# Two Helices on a Tryptophan-Edged Groove: A Case Study in Molecular Recognition

The most distinctive residue at this site is a tryptophan, held on a loop at the edge of a largely nonpolar surface. Around it lie a methionine, several leucines and a tyrosine, and farther along the same face come arginines that offer positive charge. A binder here has to satisfy both greasy and charged ground.

The target is a mycobacterial member of the cAMP-binding protein family, which includes the catabolite gene activator and the regulatory subunit of cAMP-dependent protein kinases. The chain shown may be a single domain of it.

Target sequence: MNSPASEPDPSVAGLDPEHLRVLLGLSRLVEFAAGASVFREGAPADRLWVVHHGLVQLHTHVPGRGDVPIDTVGAGDLLGWSWMTAPYQWHFAATALSASLAHEIDAAALRESSEADPVFGYAVACALSGALLDRLQATRARLLDLYATPDAGSQRTTAASPVTT

The binder is an 84-residue minibinder that meets the target through two helices.

Starting binder sequence: MDEDELIFIKLMLKDYRFNYKPMKKIKAKGDHFNGEGNKILKPLFKKFKKELKEFVKEIRKLVGDDDDEEIEELIEELLEILDE

Folding the sequences together gives this model.
Amino acid sequence: MNSPASEPDPSVAGLDPEHLRVLLGLSRLVEFAAGASVFREGAPADRLWVVHHGLVQLHTHVPGRGDVPIDTVGAGDLLGWSWMTAPYQWHFAATALSASLAHEIDAAALRESSEADPVFGYAVACALSGALLDRLQATRARLLDLYATPDAGSQRTTAASPVTT
Amino acid sequence: MDEDELIFIKLMLKDYRFNYKPMKKIKAKGDHFNGEGNKILKPLFKKFKKELKEFVKEIRKLVGDDDDEEIEELIEELLEILDE
Repeated sequence: MNSPASEPDPSVAGLDPEHLRVLLGLSRLVEFAAGASVFREGAPADRLWVVHHGLVQLHTHVPGRGDVPIDTVGAGDLLGWSWMTAPYQWHFAATALSASLAHEIDAAALRESSEADPVFGYAVACALSGALLDRLQATRARLLDLYATPDAGSQRTTAASPVTT
Repeated sequence: MDEDELIFIKLMLKDYRFNYKPMKKIKAKGDHFNGEGNKILKPLFKKFKKELKEFVKEIRKLVGDDDDEEIEELIEELLEILDE
């Protein structure tokens, strides 16, 4: 039976439409109200999401500082990959910044489907690898942007504009 | 460099240290499953490894050797992992 009509655009989550359909076929739609916890730091990591709509913030608690924002993910992004390796606990917390809708996939179901269909499993592995690389590139761009701030007024360079990734 | 920036840098270095082993595992699994698994995953892993190494070296320049002992320890650990 086909999934509901909420099928995302092609190449969402770094997957072509055929493999995205298989992934979302393992999923259920879930809603998060603004301010709702998606997952808590240190809790068991047993699933992942493809964000359909909304904004979700990754954050972590730093003693003496409170919650520190790490990143924000939105429509089309993968969320949550700590389930891939021991100790299978969320490395960060995630909180919905706005009302959000996401496809939730059980990690065990994904693992079983990937083992049963190695071509699909390979596509998912590629998507996860791409997402990790994208996050590294975003982090570097953010730090380079901090260097372009005016406290170093003699360093007027446009090299800190990595907009064409 | 202010305190918030140093905290962000530490969190990112720890996150990437944590994620490096799974990335290696993903690449190795792709090789196993289809014989051509290296066609996409091998270049992605090589690029991830190269860019992480560049990022770590950029951080070392940014922070300096004496500014934060924890960052220097994380940098040394990551460079060791990435090189051997």

The tryptophan is the target's W81. In the starting model, binder helix 1 (roughly residues 3 to 30) runs past target strand residues such as V62, R65 and I70 and on toward M84. Binder helix 2 (from about residue 37) follows the target helix from Y122 to Y147. Structures and outcomes alike are a prediction model's informed estimates; nothing here was measured. Each round tried its swap on the parent sequence, meaning the best-scoring design up to that point.

## Round 1: L44Y

Replacing leucine with tyrosine at binder position 44, on helix 2, is predicted to weaken binding. L44 sat at the margin of the interface, making only slight contact with the target's C126, S129, G130 and L133. The model could not place Y44 with any certainty, so its contacts cannot account for the result. One possibility is that the larger, more polar ring fits poorly beside this mostly small and nonpolar surface. The parent sequence kept L44.

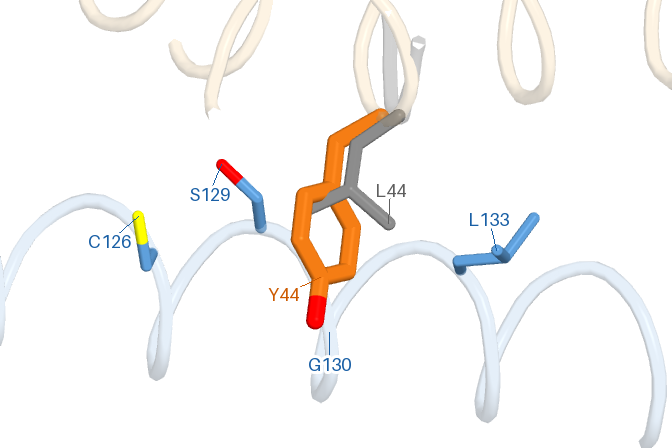
Close-up of L44Y near target residues C126, S129, G130 and L133, with the old side chain in gray, the new one in orange and the target's residues in blue. Only one of the repeated predictions is pictured each time, with dashes for its possible hydrogen bonds; only those that persist from model to model count as bonds in the text.

## Round 2: L62M

At position 62, near the end of binder helix 2, methionine took the place of leucine, and the new design scores above its parent. L62 had packed against the target's Y147 alone. M62 kept that contact and added L144, while the binder's F33, far from the swap, gained a contact with Y122. Methionine's long, flexible, nonpolar side chain probably suits a surface made of an aromatic ring and a leucine. L62M was carried forward.

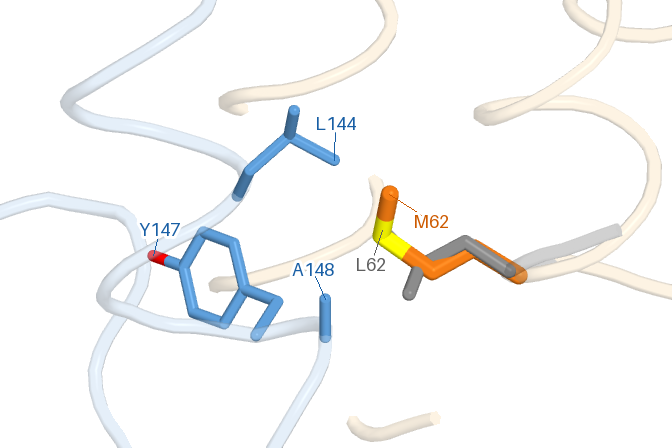
Close-up of L62M near target residues L144, Y147 and A148.

## Round 3: E58D

This swap shortened an acidic residue on binder helix 2, and it is predicted to diminish binding by a large margin. E58 formed a salt bridge with the target's R140. D58 still formed it, and also touched L144. Elsewhere, the binder's E51 gained its own salt bridge with R140, while N19 lost a hydrogen bond to W81. The contacts therefore do not explain so large a drop. Aspartate has the same charge but a shorter side chain, which may suit this position less well. E58 stayed.

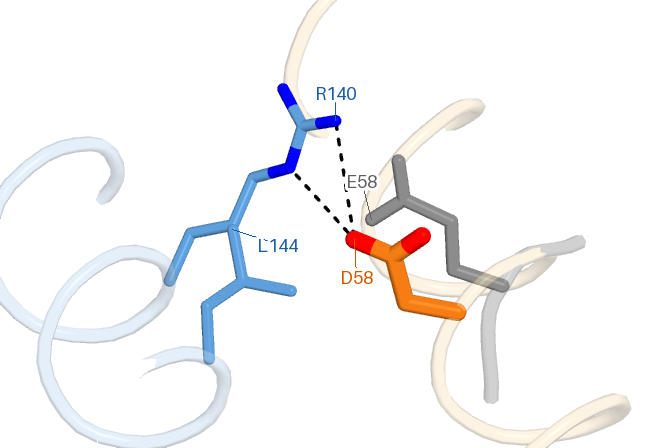
Close-up of E58D near target residues R140 and L144.

## Round 4: N19L

Here a polar asparagine in the middle of binder helix 1 gave way to leucine, a change predicted to strengthen binding. N19 had hydrogen-bonded to the target's W81 and packed on L132. L19 gave up the hydrogen bond but packed on W81, L132 and R135. The binder's D15 lost a contact with H91, and F55 gained one with T139. A nonpolar side chain is likely the better partner for the tryptophan and leucine here, even at the cost of a hydrogen bond. L19 joined the parent sequence.

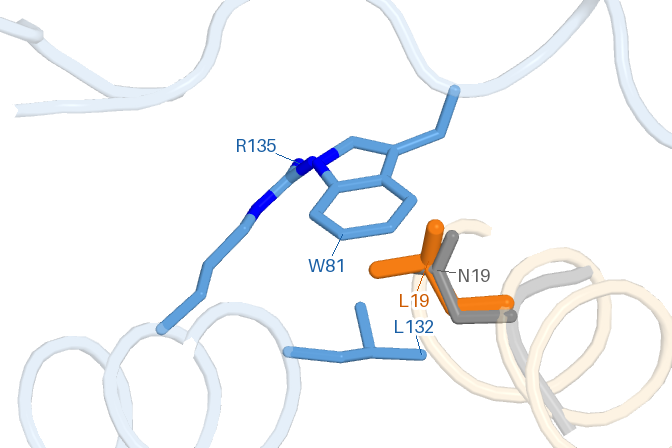
Close-up of N19L near target residues W81, L132 and R135.

## Round 5: K25R

Exchanging lysine for arginine at position 25, late in binder helix 1, is predicted to be neutral. The K25 side chain had hydrogen-bonded to the backbone of the target's M84 and packed on M84 and T85. R25 kept only the packing on M84. The binder's P22 also lost its contact with M84, while F8 gained one with Y147. Both side chains are long and positively charged, which may be why the exchange mattered so little. With no gain to justify it, the swap was not kept.

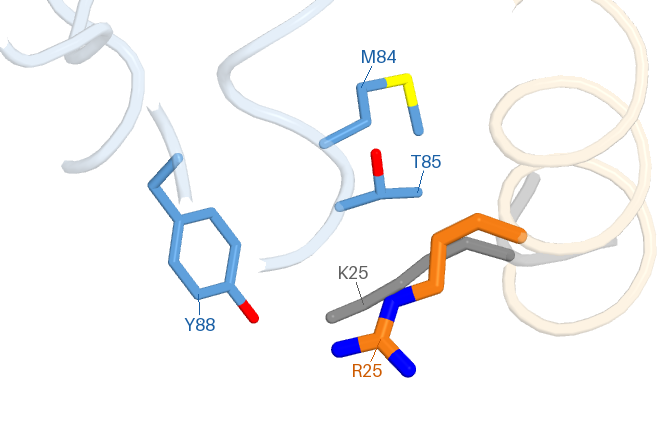
Close-up of K25R near target residues M84, T85 and Y88.

## Round 6: I7L + F18H + I26L

Three swaps along binder helix 1 were made together, and the combination outperforms its parent in silico. At position 7, isoleucine had packed on the target's R65, and leucine reached V62 as well. At position 18, phenylalanine had packed on S82 and H91; histidine kept both contacts and added a hydrogen bond to S82. At position 26, leucine held isoleucine's contacts with M84, A125 and L128 and added S129. There were losses too, including a hydrogen bond from the binder's H32 to E115. Histidine's polarity plausibly suits S82, but the round cannot say which swap helped. All three were carried forward.

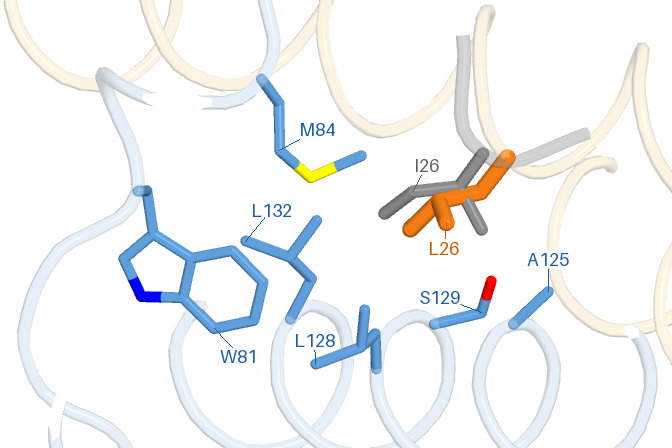
Close-up of I26L, one of the three swaps, near target residues W81, M84, A125, L128, S129 and L132.

## Round 7: L41D

Putting aspartate in place of leucine at position 41, early in binder helix 2, is predicted to be strongly deleterious. L41 had packed on the target's Y122, A125 and C126. D41 kept no more than a faint contact with Y122, and neighbouring contacts went as well: the binder's L26 lost L128, and I40 lost C126. A negative charge is probably costly among such nonpolar neighbours, with no positive partner modelled for it. The parent sequence retained L41.

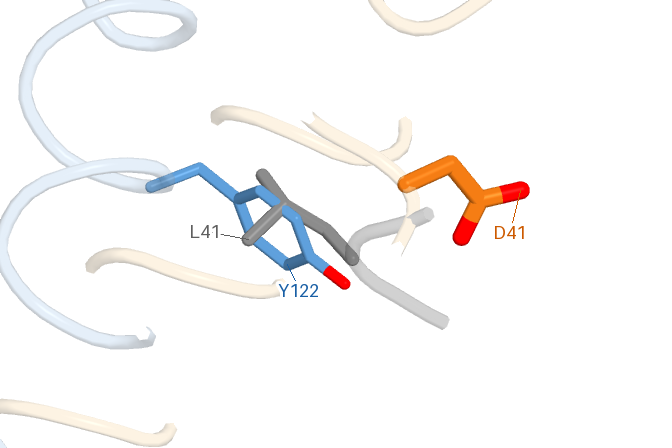
Close-up of L41D near target residue Y122, with the old binder laid onto the new pose.

## Round 8: P22V

Valine replaced proline at position 22 of binder helix 1, and the result scores above the parent sequence. P22 had packed on the target's M84 and T85. V22 held on to M84, let go of T85, and gained W81 and L132. Nearby, the backbone of the binder's K14 picked up a hydrogen bond to H91, while K25 lost its bond to the backbone of M84. The likely benefit is more nonpolar contact around the tryptophan. V22 became part of the parent.

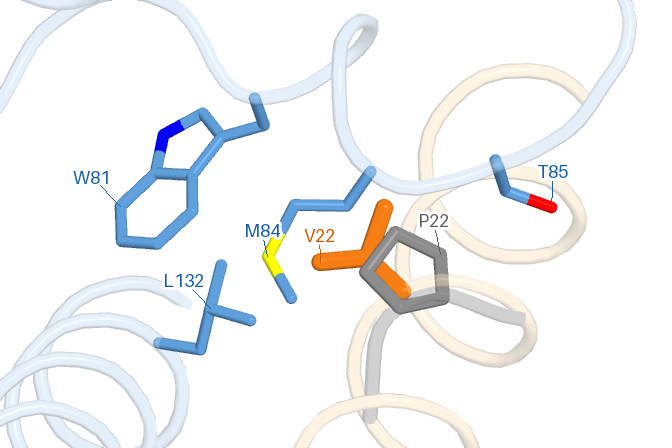
Close-up of P22V near target residues W81, M84, T85 and L132.

## Round 9: G30A

Adding a single methyl group at position 30, at the end of binder helix 1, left the score about level with the parent's. G30 had only grazed the target's Y122, whereas A30 packed on it. Farther away, the binder's L7 exchanged its contacts with V62, R65 and V68 for one with P63, and D2 gained a salt bridge with R65. The small local gain may have been offset by those distant losses. G30 was kept.

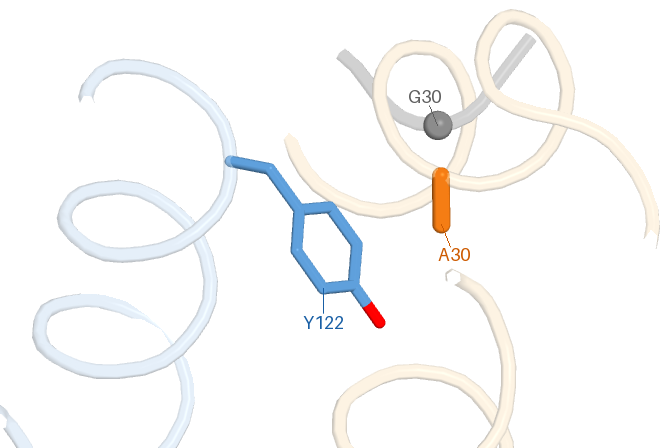
Close-up of G30A near target residue Y122.

## Round 10: I9D

Swapping isoleucine for aspartate at position 9, in the first half of binder helix 1, puts the design far below its parent in score. I9 had packed on the target's L143. D9 found no steady partner, and the whole binder settled into a shifted pose. In that pose L7 lost R65 and V68, and L11 lost T60. A charged side chain is a poor substitute for a nonpolar one beside a leucine, which probably contributed to the fall. The swap was dropped.

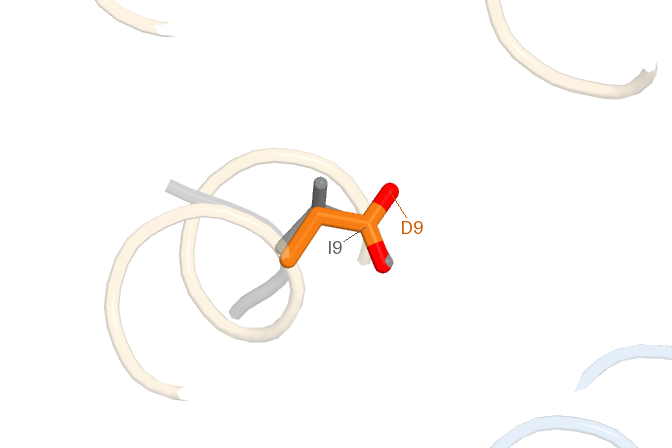
Close-up of I9D, with the old binder laid onto the new pose; no target residue is close enough to be drawn.

## Round 11: F48L

Trimming phenylalanine to leucine at position 48, on binder helix 2, is predicted to weaken binding severely. F48 had packed on three target residues, L132, L133 and L136, and L48 kept only L133. The pose shifted, and the binder's M1 lost Y147 while L7 lost R65 and V68. Both side chains are nonpolar, so size is the likelier issue: leucine seems too small to cover what the aromatic ring covered. F48 remained in place.

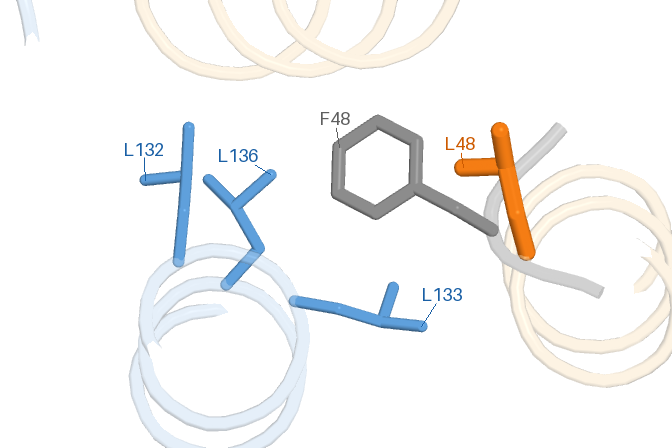
Close-up of F48L near target residues L132, L133 and L136.

## Round 12: E58D

The shortening of E58 was tried again, now on a parent sequence changed at several other positions, and it underperforms in silico once more. In this parent E58 made both a salt bridge with the target's R140 and a contact with L144, and D58 retained both. E51 again gained a salt bridge with R140. On the losing side, the binder's I9 let go of L143 and F55 of L136. The contacts at position 58 itself offer no explanation, though the shorter side chain remains a plausible suspect. Glutamate stayed.

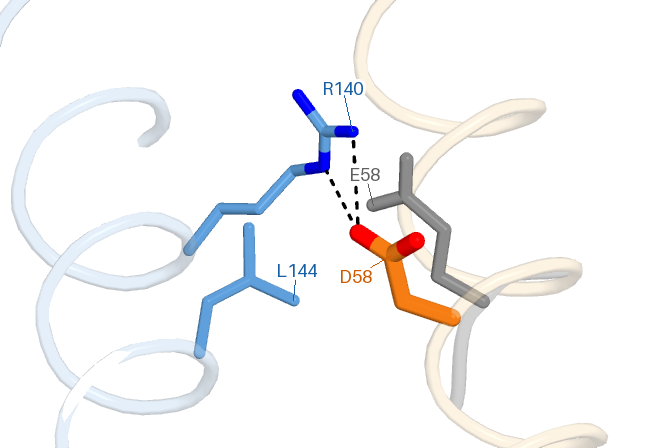
Close-up of E58D, tried on the later parent, near target residues R140 and L144.

## Round 13: F8L + L11Q + L41I

This triple swap, two changes on binder helix 1 and one on helix 2, is predicted to diminish binding greatly. L8 still packed on the target's L143, as F8 had. Q11 gave up L11's packing on T60, V68 and I70 for a slight touch on H91. I41 kept C126 but lost Y122, A125 and the backbone hydrogen bond to Y122. The pose shifted too. Polar glutamine looks ill-suited to the nonpolar part of that strand surface, yet the blame cannot be divided among the three. None was retained.

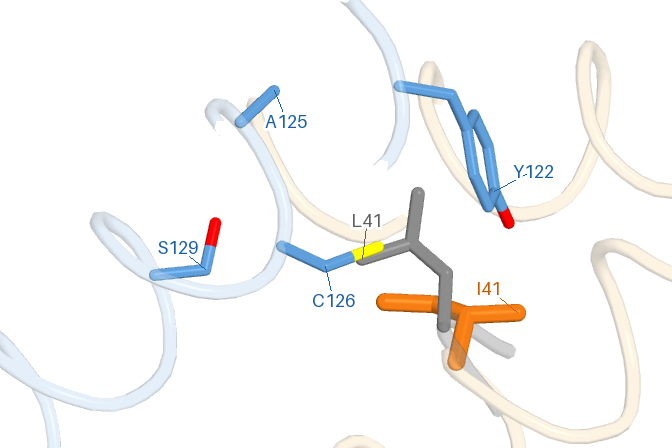
Close-up of L41I, one of the three swaps, near target residues Y122, A125, C126 and S129.

## Round 14: L41Y

With tyrosine alone at position 41, the design scores below its parent. Y41 preserved the backbone hydrogen bond to the target's Y122 and the packing on Y122 and C126. It lost A125 but gained both packing and a hydrogen bond with S129. Nearby, the binder's I40 lost C126 and E51 lost its packing on Q137. On contacts alone, the drop is not obvious. The bulkier, more polar side chain may simply suit this nonpolar spot less well than leucine. L41 was kept.

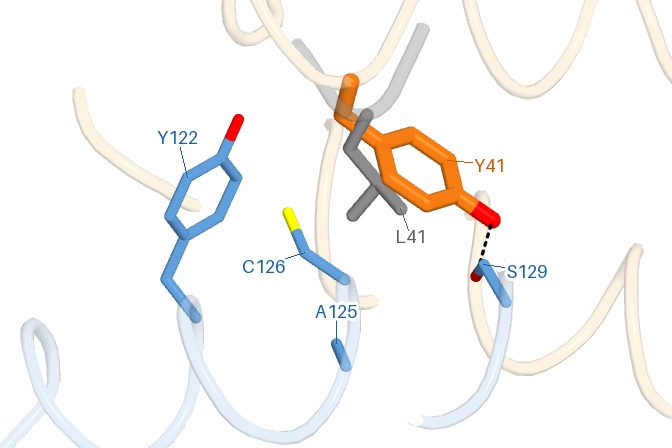
Close-up of L41Y near target residues Y122, A125, C126 and S129.

## Round 15: N38M

Methionine in place of asparagine at position 38, near the start of binder helix 2, is predicted to be markedly deleterious. Yet both side chains only skimmed the target's Y122. Elsewhere, L7 lost V68 and F55 lost L136, while F8 gained Y147. Such modest changes do not account for a fall of this size, and its cause remains open. The parent sequence held on to N38.

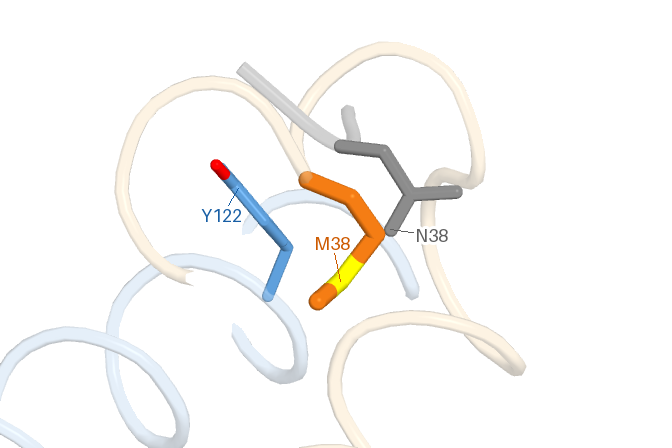
Close-up of N38M near target residue Y122.

## Round 16: K21E

Reversing the charge at position 21 of binder helix 1 made no real difference to the predicted binding. K21 had scarcely met the target's T85, and E21 did no more. The one recorded loss was the hydrogen bond from K14's backbone to H91. A side chain with so little contact probably has little influence, whichever charge it carries. K21 was left as it was.

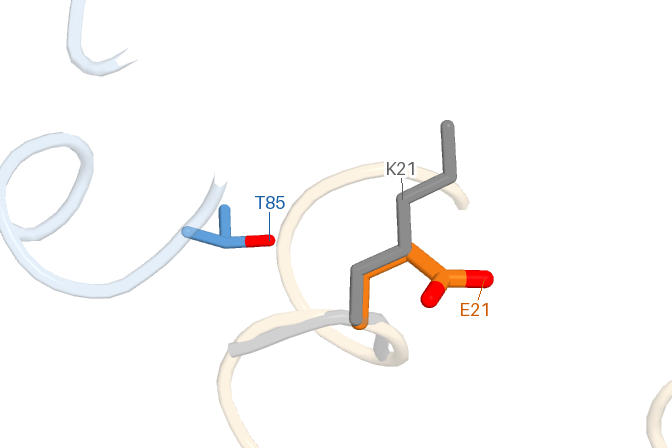
Close-up of K21E near target residue T85.

## Round 17: L26K

Lysine replaced leucine at position 26, toward the end of binder helix 1, and the design falls far below its parent in silico. L26 had packed on the target's M84, L128 and S129, and K26 kept only M84. At the other end of the helix, D4 lost its salt bridge with R65, and L7 lost V62 and R65. A positive charge is likely unwelcome in this mostly nonpolar pocket. The swap was rejected.

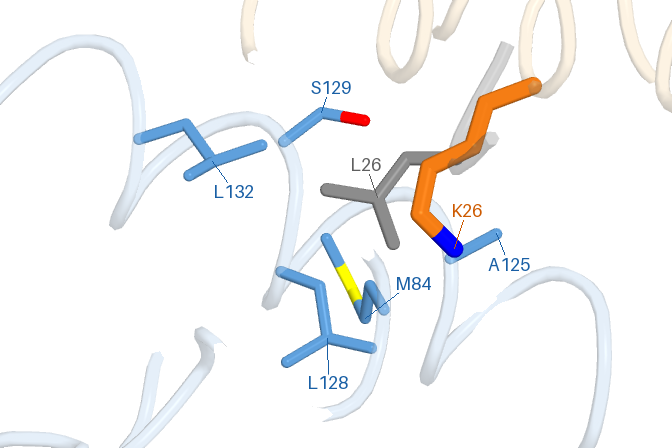
Close-up of L26K near target residues M84, A125, L128, S129 and L132.

## The final design

The best design overall was the parent sequence left standing after round 8. It carries I7L, F18H, N19L, P22V, I26L and L62M, and it is predicted to bind far better than the starting design.

Final binder sequence: MDEDELLFIKLMLKDYRHLYKVMKKLKAKGDHFNGEGNKILKPLFKKFKKELKEFVKEIRKMVGDDDDEEIEELIEELLEILDE

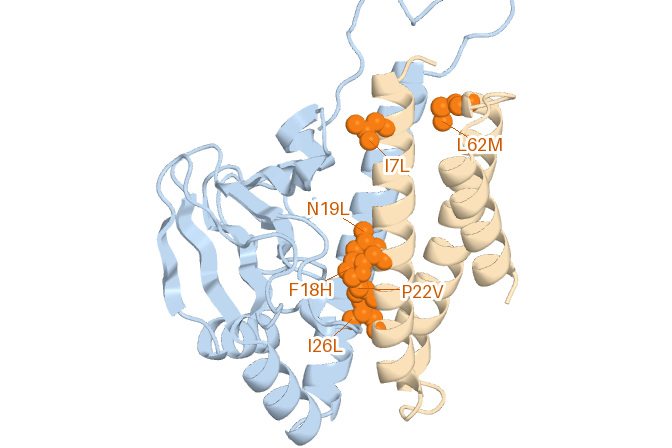
The whole final complex, with the target in pale blue, the binder in pale orange and the side chains that differ from the start shown as orange spheres.

## What this target wants from a binder

The predictions favor a nonpolar core spread over both binder helices. Around the target's W81, M84 and L132, they favor leucine at binder position 19 and valine at 22. Leucine at 26 belongs to the same patch: lysine there was strongly disfavored, though leucine's advantage over isoleucine was never isolated. Position 9, beside L143, favors isoleucine over aspartate.

On helix 2, leucine at 41 is the best choice tried against Y122, A125 and C126. Aspartate and tyrosine both scored lower, while isoleucine was tested only in company. Position 48 favors a full aromatic ring over L132, L133 and L136, since leucine fell well short. Methionine at 62 suits L144 and Y147.

Charge belongs where the target offers its opposite. Glutamate at 58, facing R140, outscored aspartate on two different parents, although the contacts do not show why. D4 with R65, D15 with R135 and E54 with R140 follow the same logic, but no swap tested them directly. Histidine at 18 may help through S82, though it arrived alongside two other changes.

Positions 21, 25 and 30 tolerated the swaps tried, so they offer room for other design needs. What the predictions advise against is charge at 9, 26 or 41, a smaller side chain at 48, and tyrosine at 44. They also advise against methionine at 38, a warning to heed even without an explanation.